Client: The target is an AP2/ERF domain-containing protein from Bacteroidota: MQEIWKNTEYQNIMISNFGDCYNTKTDRYIGHENMINCYKEISVKLNGKQHQVYPHRLVATAFIDNPNNKPFVDHIDGNGLNNNVSNLRWATKQENDRNRKLSKHNKLGIKGVSHRKSGKYRARIKVNGVEIYLGTYELLEDAIKARQKASQELFKEFQHTCDQRD
The starting nanobody, numbered sequentially along its chain, is: QVQLVESGGGLVQAGGSLRLSCAASGLTFSRYSMGWFRQAPGKEREFVAAINVVGLTKYADSVKGRFTISRDNSKNTQYLQMNSLKPEDTAVYYCAAKDVRYSGSYEPLDYWGQGTQVTVSS

Structure prediction before any mutation:
Amino acid sequence: MQEIWKNTEYQNIMISNFGDCYNTKTDRYIGHENMINCYKEISVKLNGKQHQVYPHRLVATAFIDNPNNKPFVDHIDGNGLNNNVSNLRWATKQENDRNRKLSKHNKLGIKGVSHRKSGKYRARIKVNGVEIYLGTYELLEDAIKARQKASQELFKEFQHTCDQRD
Amino acid sequence: QVQLVESGGGLVQAGGSLRLSCAASGLTFSRYSMGWFRQAPGKEREFVAAINVVGLTKYADSVKGRFTISRDNSKNTQYLQMNSLKPEDTAVYYCAAKDVRYSGSYEPLDYWGQGTQVTVSS
């Protein structure tokens, strides 16, 4: 797929069909990963105030027709950092909610990652079809640290900051 | 290893045209701003033209309306179409690539070609 750039509604900001954002005044790529919501976002100044804007919405607005005026943009693979136009669709609230639930379930099922629920947090990791128990922790932060360490030592798998850290 | 290789230079009479090409390897071409600089004997290297990652162009005043920069990311190549050439356009022309990654994050890495001679005779 060939890279295409289009203007956005924001002055000096262009968006590509690959989900990259570019500031034409500063001649730089812009944007960062938001670790809380697991989306890429950019900061824009509107009326002297900083606002957060989401590249996935900019891509969909620029490249995908929305004849039914659906309010949300889904990530088809459930990866909020994958803003390629082929991974995006306009969605109703109901469709968006359903897709987010399905994606979270699929990620957990595929990796065998333990949930952090019910007041304590369990860390597990699946290696070559074998589930390894890493510990049960009072604090979520400690369970995340244990899993991140094990992943770094044991896996070639995708180690995205937003992947599986929930 | 990054390589930028210019071609298309030569001798041309005033009023003529040339098209310079710069083929790039060893980099992700679409992520770089590309440009041309030139240096006449006894003078400092000067900016000629640039094209950024989104296709916006800039030109030195001395070449506006006569030169056109373009890029073809599928061929990892940029071009400089030079029309209505004048003797003062005589110089060695250099291809340049500039890293335009995140704003303010890194010192840019500039890459340069070996240059191609353009000579415009009366």

Consultant: All structures and binding outcomes here are computed predictions, not measurements.

Client: Could you tell me whether glutamate in place of the binder's Gly104 improves affinity?

Consultant: No, predicted affinity is about steady. Neither residue makes a lasting target contact from this CDR3 position, so the added charge seems to have no partner. The parent sequence stays.

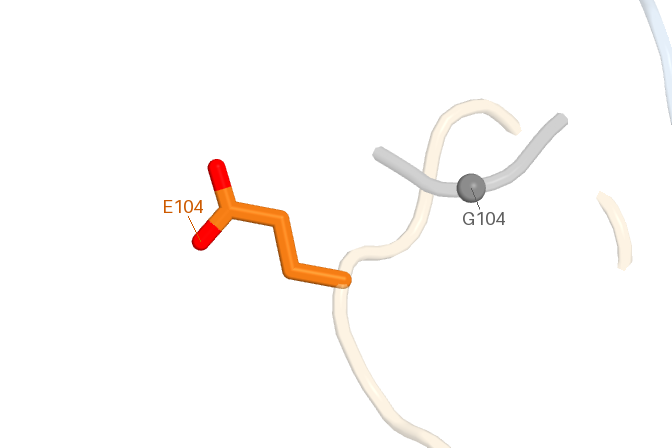
Glutamate in place of Gly104, old binder overlaid on the new pose, with old side chains gray, new ones orange and target residues blue, though none is close enough to draw here. In every panel, a dashed line is a polar contact in that particular model; the discussion ignores those that don't recur across predictions.

Client: Were the binder to carry isoleucine in place of Val54, how would it fare?

Consultant: Likely worse than the parent sequence, which stays. Val54, in CDR2, rests against the target's Trp5, Met14 and Tyr22. The variant has no reliable pose, but this hydrophobic patch may lack room for even one more carbon.

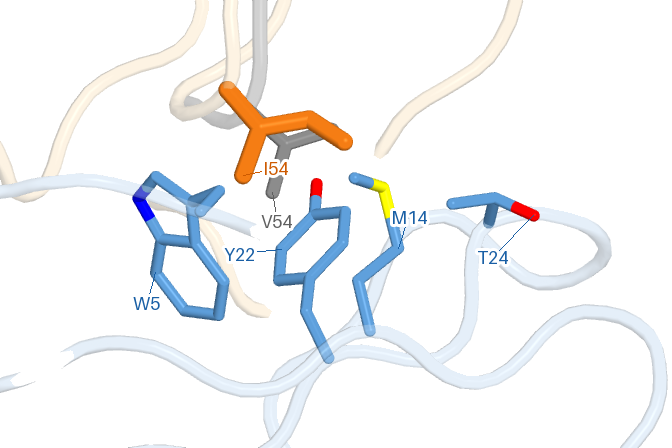
Isoleucine in place of Val54, overlaid on the parent's pose, with target Trp5, Met14, Tyr22 and Thr24.

Client: How would you characterise the impact of tryptophan in place of Val54?

Consultant: The bound state is predicted to be destabilised, so valine stays. Again the binder cannot be placed with confidence. A large indole ring plausibly crowds the space that valine fills.

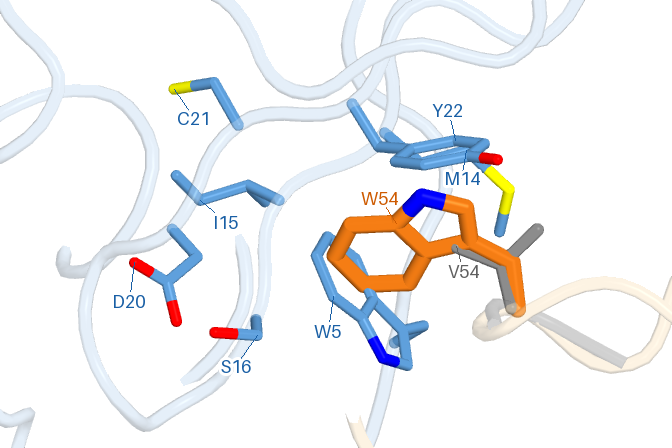
Tryptophan in place of Val54, overlaid on the parent's pose, with target residues including Trp5, Met14 and Tyr22.

Client: Does arginine in place of Ser30 improve affinity?

Consultant: Yes, predicted affinity improves greatly. Ser30, in CDR1, only grazes the target's Glu3 and Tyr29. Arginine forms salt bridges with Glu3 and Asp20 and lies against Phe18, so its reach and positive charge appear well matched to this acidic spot. This variant becomes the parent sequence.

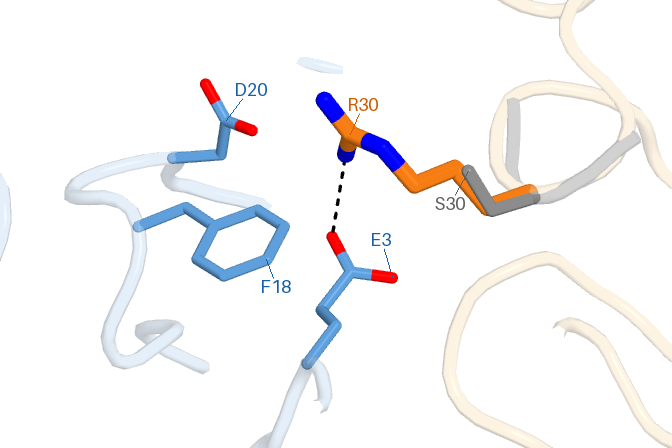
Arginine in place of Ser30, with target Glu3, Phe18 and Asp20.

Client: How would the binder fare with tryptophan in place of Tyr102?

Consultant: Likely on par with the parent sequence, which stays. The CDR3 tyrosine leans on the target's Tyr29, while tryptophan finds no consistent contact. That suggests this ring contact contributes little.

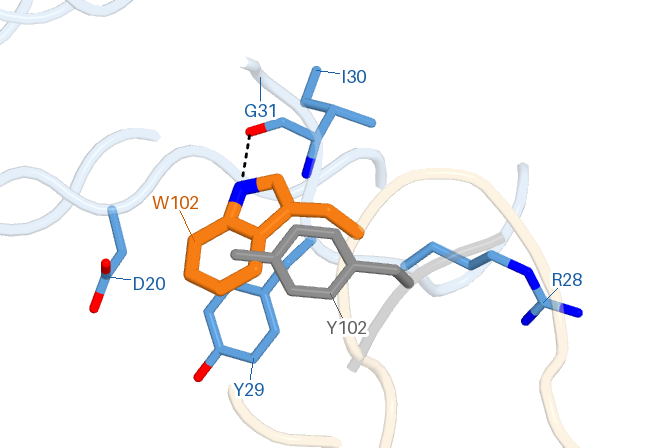
Tryptophan in place of Tyr102, with target Asp20, Arg28, Tyr29, Ile30 and Gly31.

Client: What is the impact of asparagine in place of Ser33?

Consultant: The modelled bound state is about as stable as before, so serine stays. From CDR1, it just brushes the target's Tyr22 and Asp27, whereas asparagine hydrogen-bonds to Asp27. The new bond may only repay the cost of taking polar groups away from water.

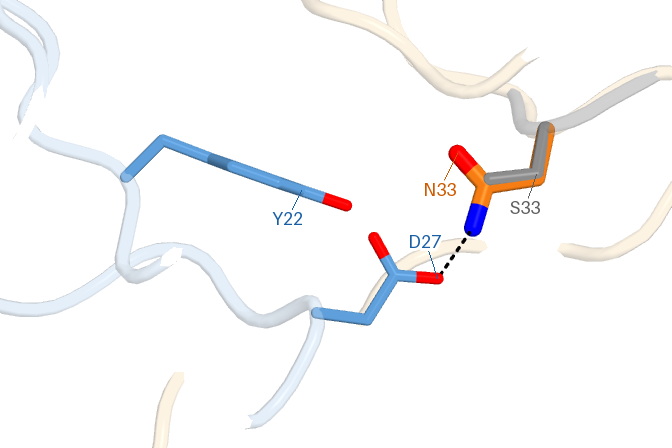
Asparagine in place of Ser33, old binder overlaid on the new pose, with target Tyr22 and Asp27.

Client: Could you tell me whether leucine in place of Arg31 improves affinity?

Consultant: No, predicted affinity drops, and arginine stays. Leucine preserves this CDR1 position's packing against the target's Tyr29 but cannot form its salt bridge with Asp20. The binder's Arg30 also loses Phe18, and its Lys98 comes near the target's like-charged Arg28. These changes seem to outweigh a new backbone hydrogen bond from Arg30 to Tyr29 and new packing of the binder's Val100 against Asp27.

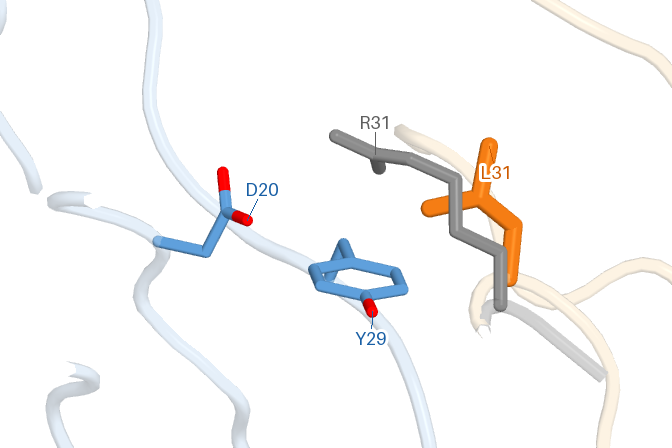
Leucine in place of Arg31, with target Asp20 and Tyr29.

Client: Were the binder to carry serine in place of Val53, how would it compare?

Consultant: Likely far worse than the parent sequence, which stays. Val53, in CDR2, sits against the target's Trp5, Tyr22 and Tyr29. The variant yields no dependable pose, but a small polar side chain is presumably a poor cover for these aromatic rings.

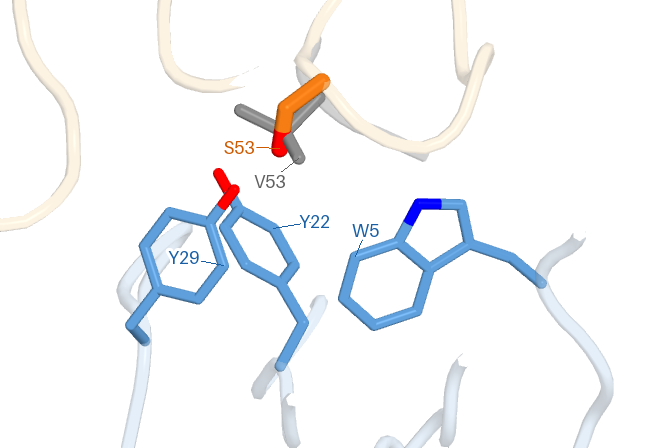
Serine in place of Val53, overlaid on the parent's pose, with target Trp5, Tyr22 and Tyr29.

Client: How would you characterise the impact of proline in place of Val54?

Consultant: The bound state is predicted to be stabilised, and this variant becomes the parent sequence. Proline meets the same target residues as valine, Trp5, Met14 and Tyr22, so the contacts alone do not explain the gain. Its compact ring may fit more neatly, or hold CDR2 in a suitable shape.

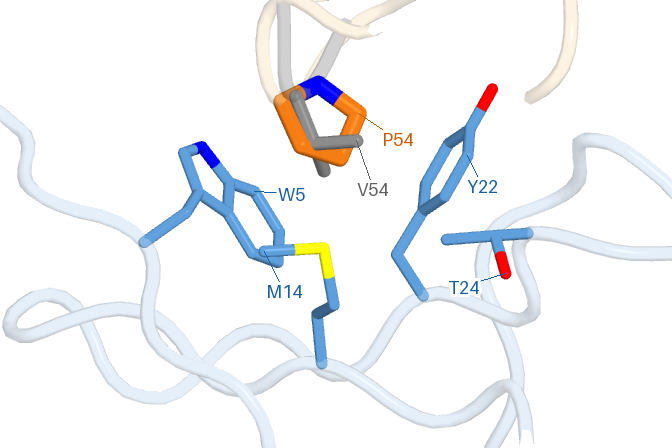
Proline in place of Val54, with target Trp5, Met14, Tyr22 and Thr24.

Client: Does tryptophan in place of Arg30 improve affinity?

Consultant: No, predicted affinity drops sharply, so arginine stays. The salt bridges to the target's Glu3 and Asp20 vanish, along with the Phe18 contact, and tryptophan makes only a backbone hydrogen bond with Tyr29. Bulk apparently cannot stand in for charge here.

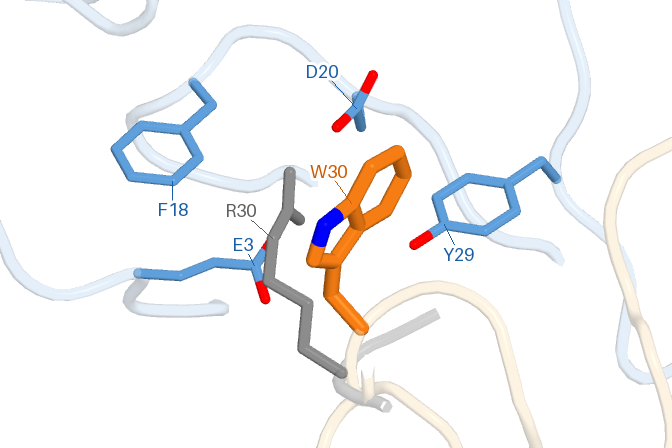
Tryptophan in place of Arg30, with target Glu3, Phe18, Asp20 and Tyr29.

Client: How would the binder fare with leucine in place of Pro54?

Consultant: Likely far worse than the parent sequence, so proline stays. It nestles against the target's Trp5, Met14 and Tyr22, whereas the leucine variant has no trustworthy pose. As with isoleucine and tryptophan, excess size is a reasonable suspect.

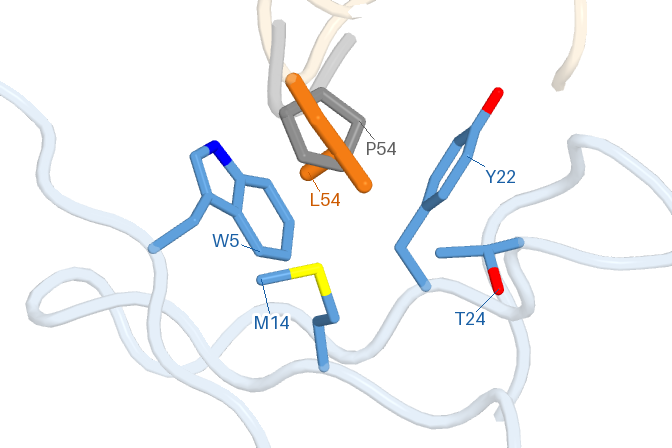
Leucine in place of Pro54, overlaid on the parent's pose, with target Trp5, Met14, Tyr22 and Thr24.

Client: What does proline in place of Arg101 do to the bound state?

Consultant: Its predicted stability is essentially unaltered, and the parent sequence stays. This CDR3 position trades packing against the target's Tyr29 for a hydrogen bond between their backbones. The binder's Val100 gains contact with Arg28, and its Tyr102 with Tyr29 and Ile30. However, Tyr102 loses a backbone hydrogen bond to Arg28, and the binder's Val53 loses Tyr29. The changes seem to cancel.

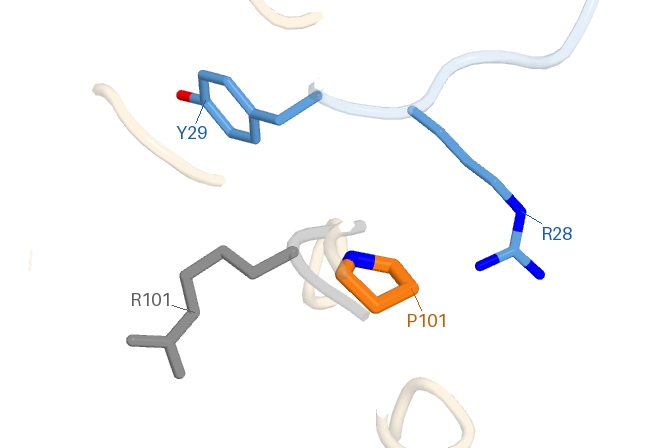
Proline in place of Arg101, with target Arg28 and Tyr29.

Client: Could you tell me whether phenylalanine in place of Arg101 improves affinity?

Consultant: No, predicted affinity holds roughly level, so arginine stays. Both side chains lie against the target's Tyr29, which suggests the positive charge is dispensable at this position.

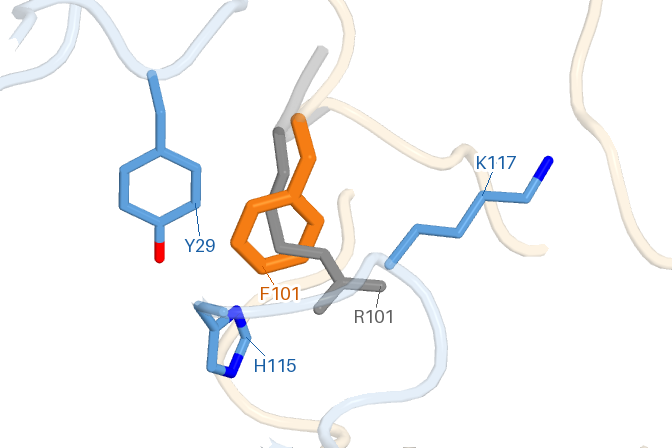
Phenylalanine in place of Arg101, old binder overlaid on the new pose, with target Tyr29, His115 and Lys117.

Client: Were the binder to carry leucine in place of Arg30, how would it fare?

Consultant: Likely far worse than the parent sequence, which stays. Leucine gives up arginine's contacts with the target's Glu3, Asp20 and Phe18 and finds no lasting replacement. Like serine and tryptophan, it is uncharged, which again points to the salt bridges.

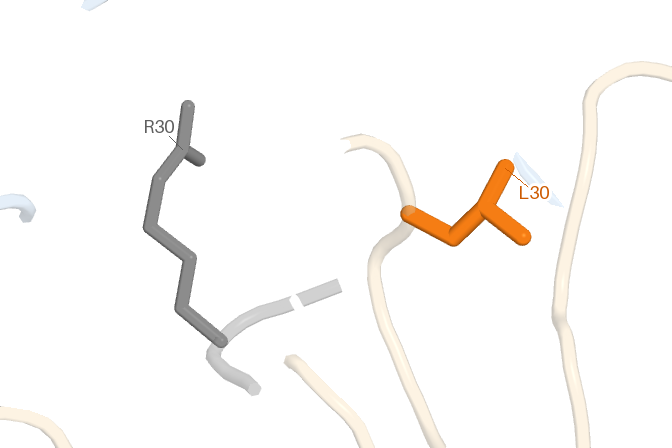
Leucine in place of Arg30, old binder overlaid on the new pose, with no target residue near enough to draw.

Client: How would you characterise the impact of proline in place of Val53?

Consultant: The bound state is predicted to be stabilised, and this variant becomes the parent sequence. Proline keeps contact with the target's Tyr22 and Tyr29 but loses Trp5. The binder's Val100 gains packing against Arg28, while its Tyr102 loses a backbone hydrogen bond to that residue. This mixed exchange does not clearly explain the gain. Unlike serine, proline keeps the position nonpolar, and it may also stiffen CDR2.

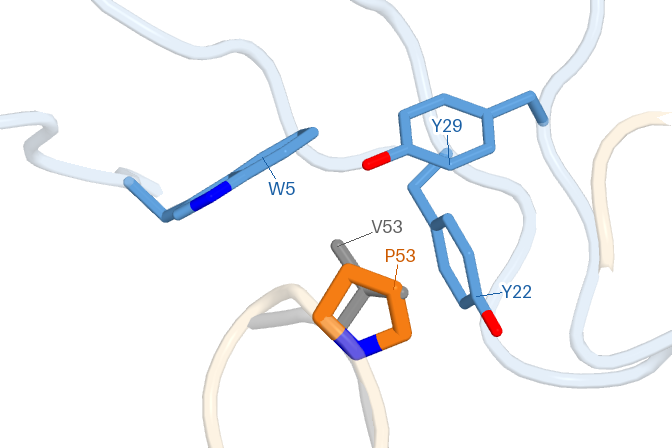
Proline in place of Val53, with target Trp5, Tyr22 and Tyr29.

Client: Which design is best overall?

Consultant: The one with arginine in place of Ser30 and proline in place of both Val53 and Val54. It has a confidently modelled interface and is predicted to bind far better than the starting nanobody: QVQLVESGGGLVQAGGSLRLSCAASGLTFRRYSMGWFRQAPGKEREFVAAINPPGLTKYADSVKGRFTISRDNSKNTQYLQMNSLKPEDTAVYYCAAKDVRYSGSYEPLDYWGQGTQVTVSS

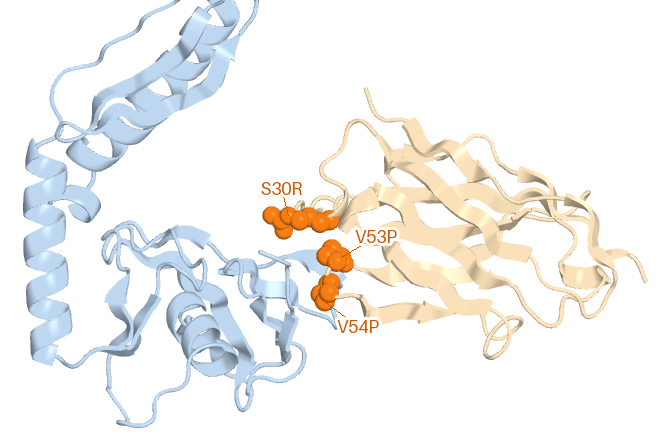
The final complex, target pale blue and binder pale orange, with side chains that differ from the start as orange spheres.

Client: What does this target want from a binder?

Consultant: The predictions favor a long, positive side chain at binder position 30, where arginine pairs with the target's Glu3 and Asp20 and touches Phe18. They also favor arginine over leucine at 31, although in the final model it retains only its Tyr29 contact.

At binder positions 53 and 54 they favor compact, nonpolar residues, with proline the best tried at each. Pro53 covers the target's Tyr22 and Tyr29, and Pro54 its Trp5, Met14 and Tyr22. The binder's Asn52 hydrogen-bonds to Asp27, its Leu56 rests on Thr24, and its Val100 contacts Tyr22, Arg28 and Tyr29, though these three positions are untested.

The substitutions tried at 33, 101, 102 and 104 make little predicted difference. The predictions argue against uncharged residues at 30, a small polar one at 53, and anything larger than valine at 54.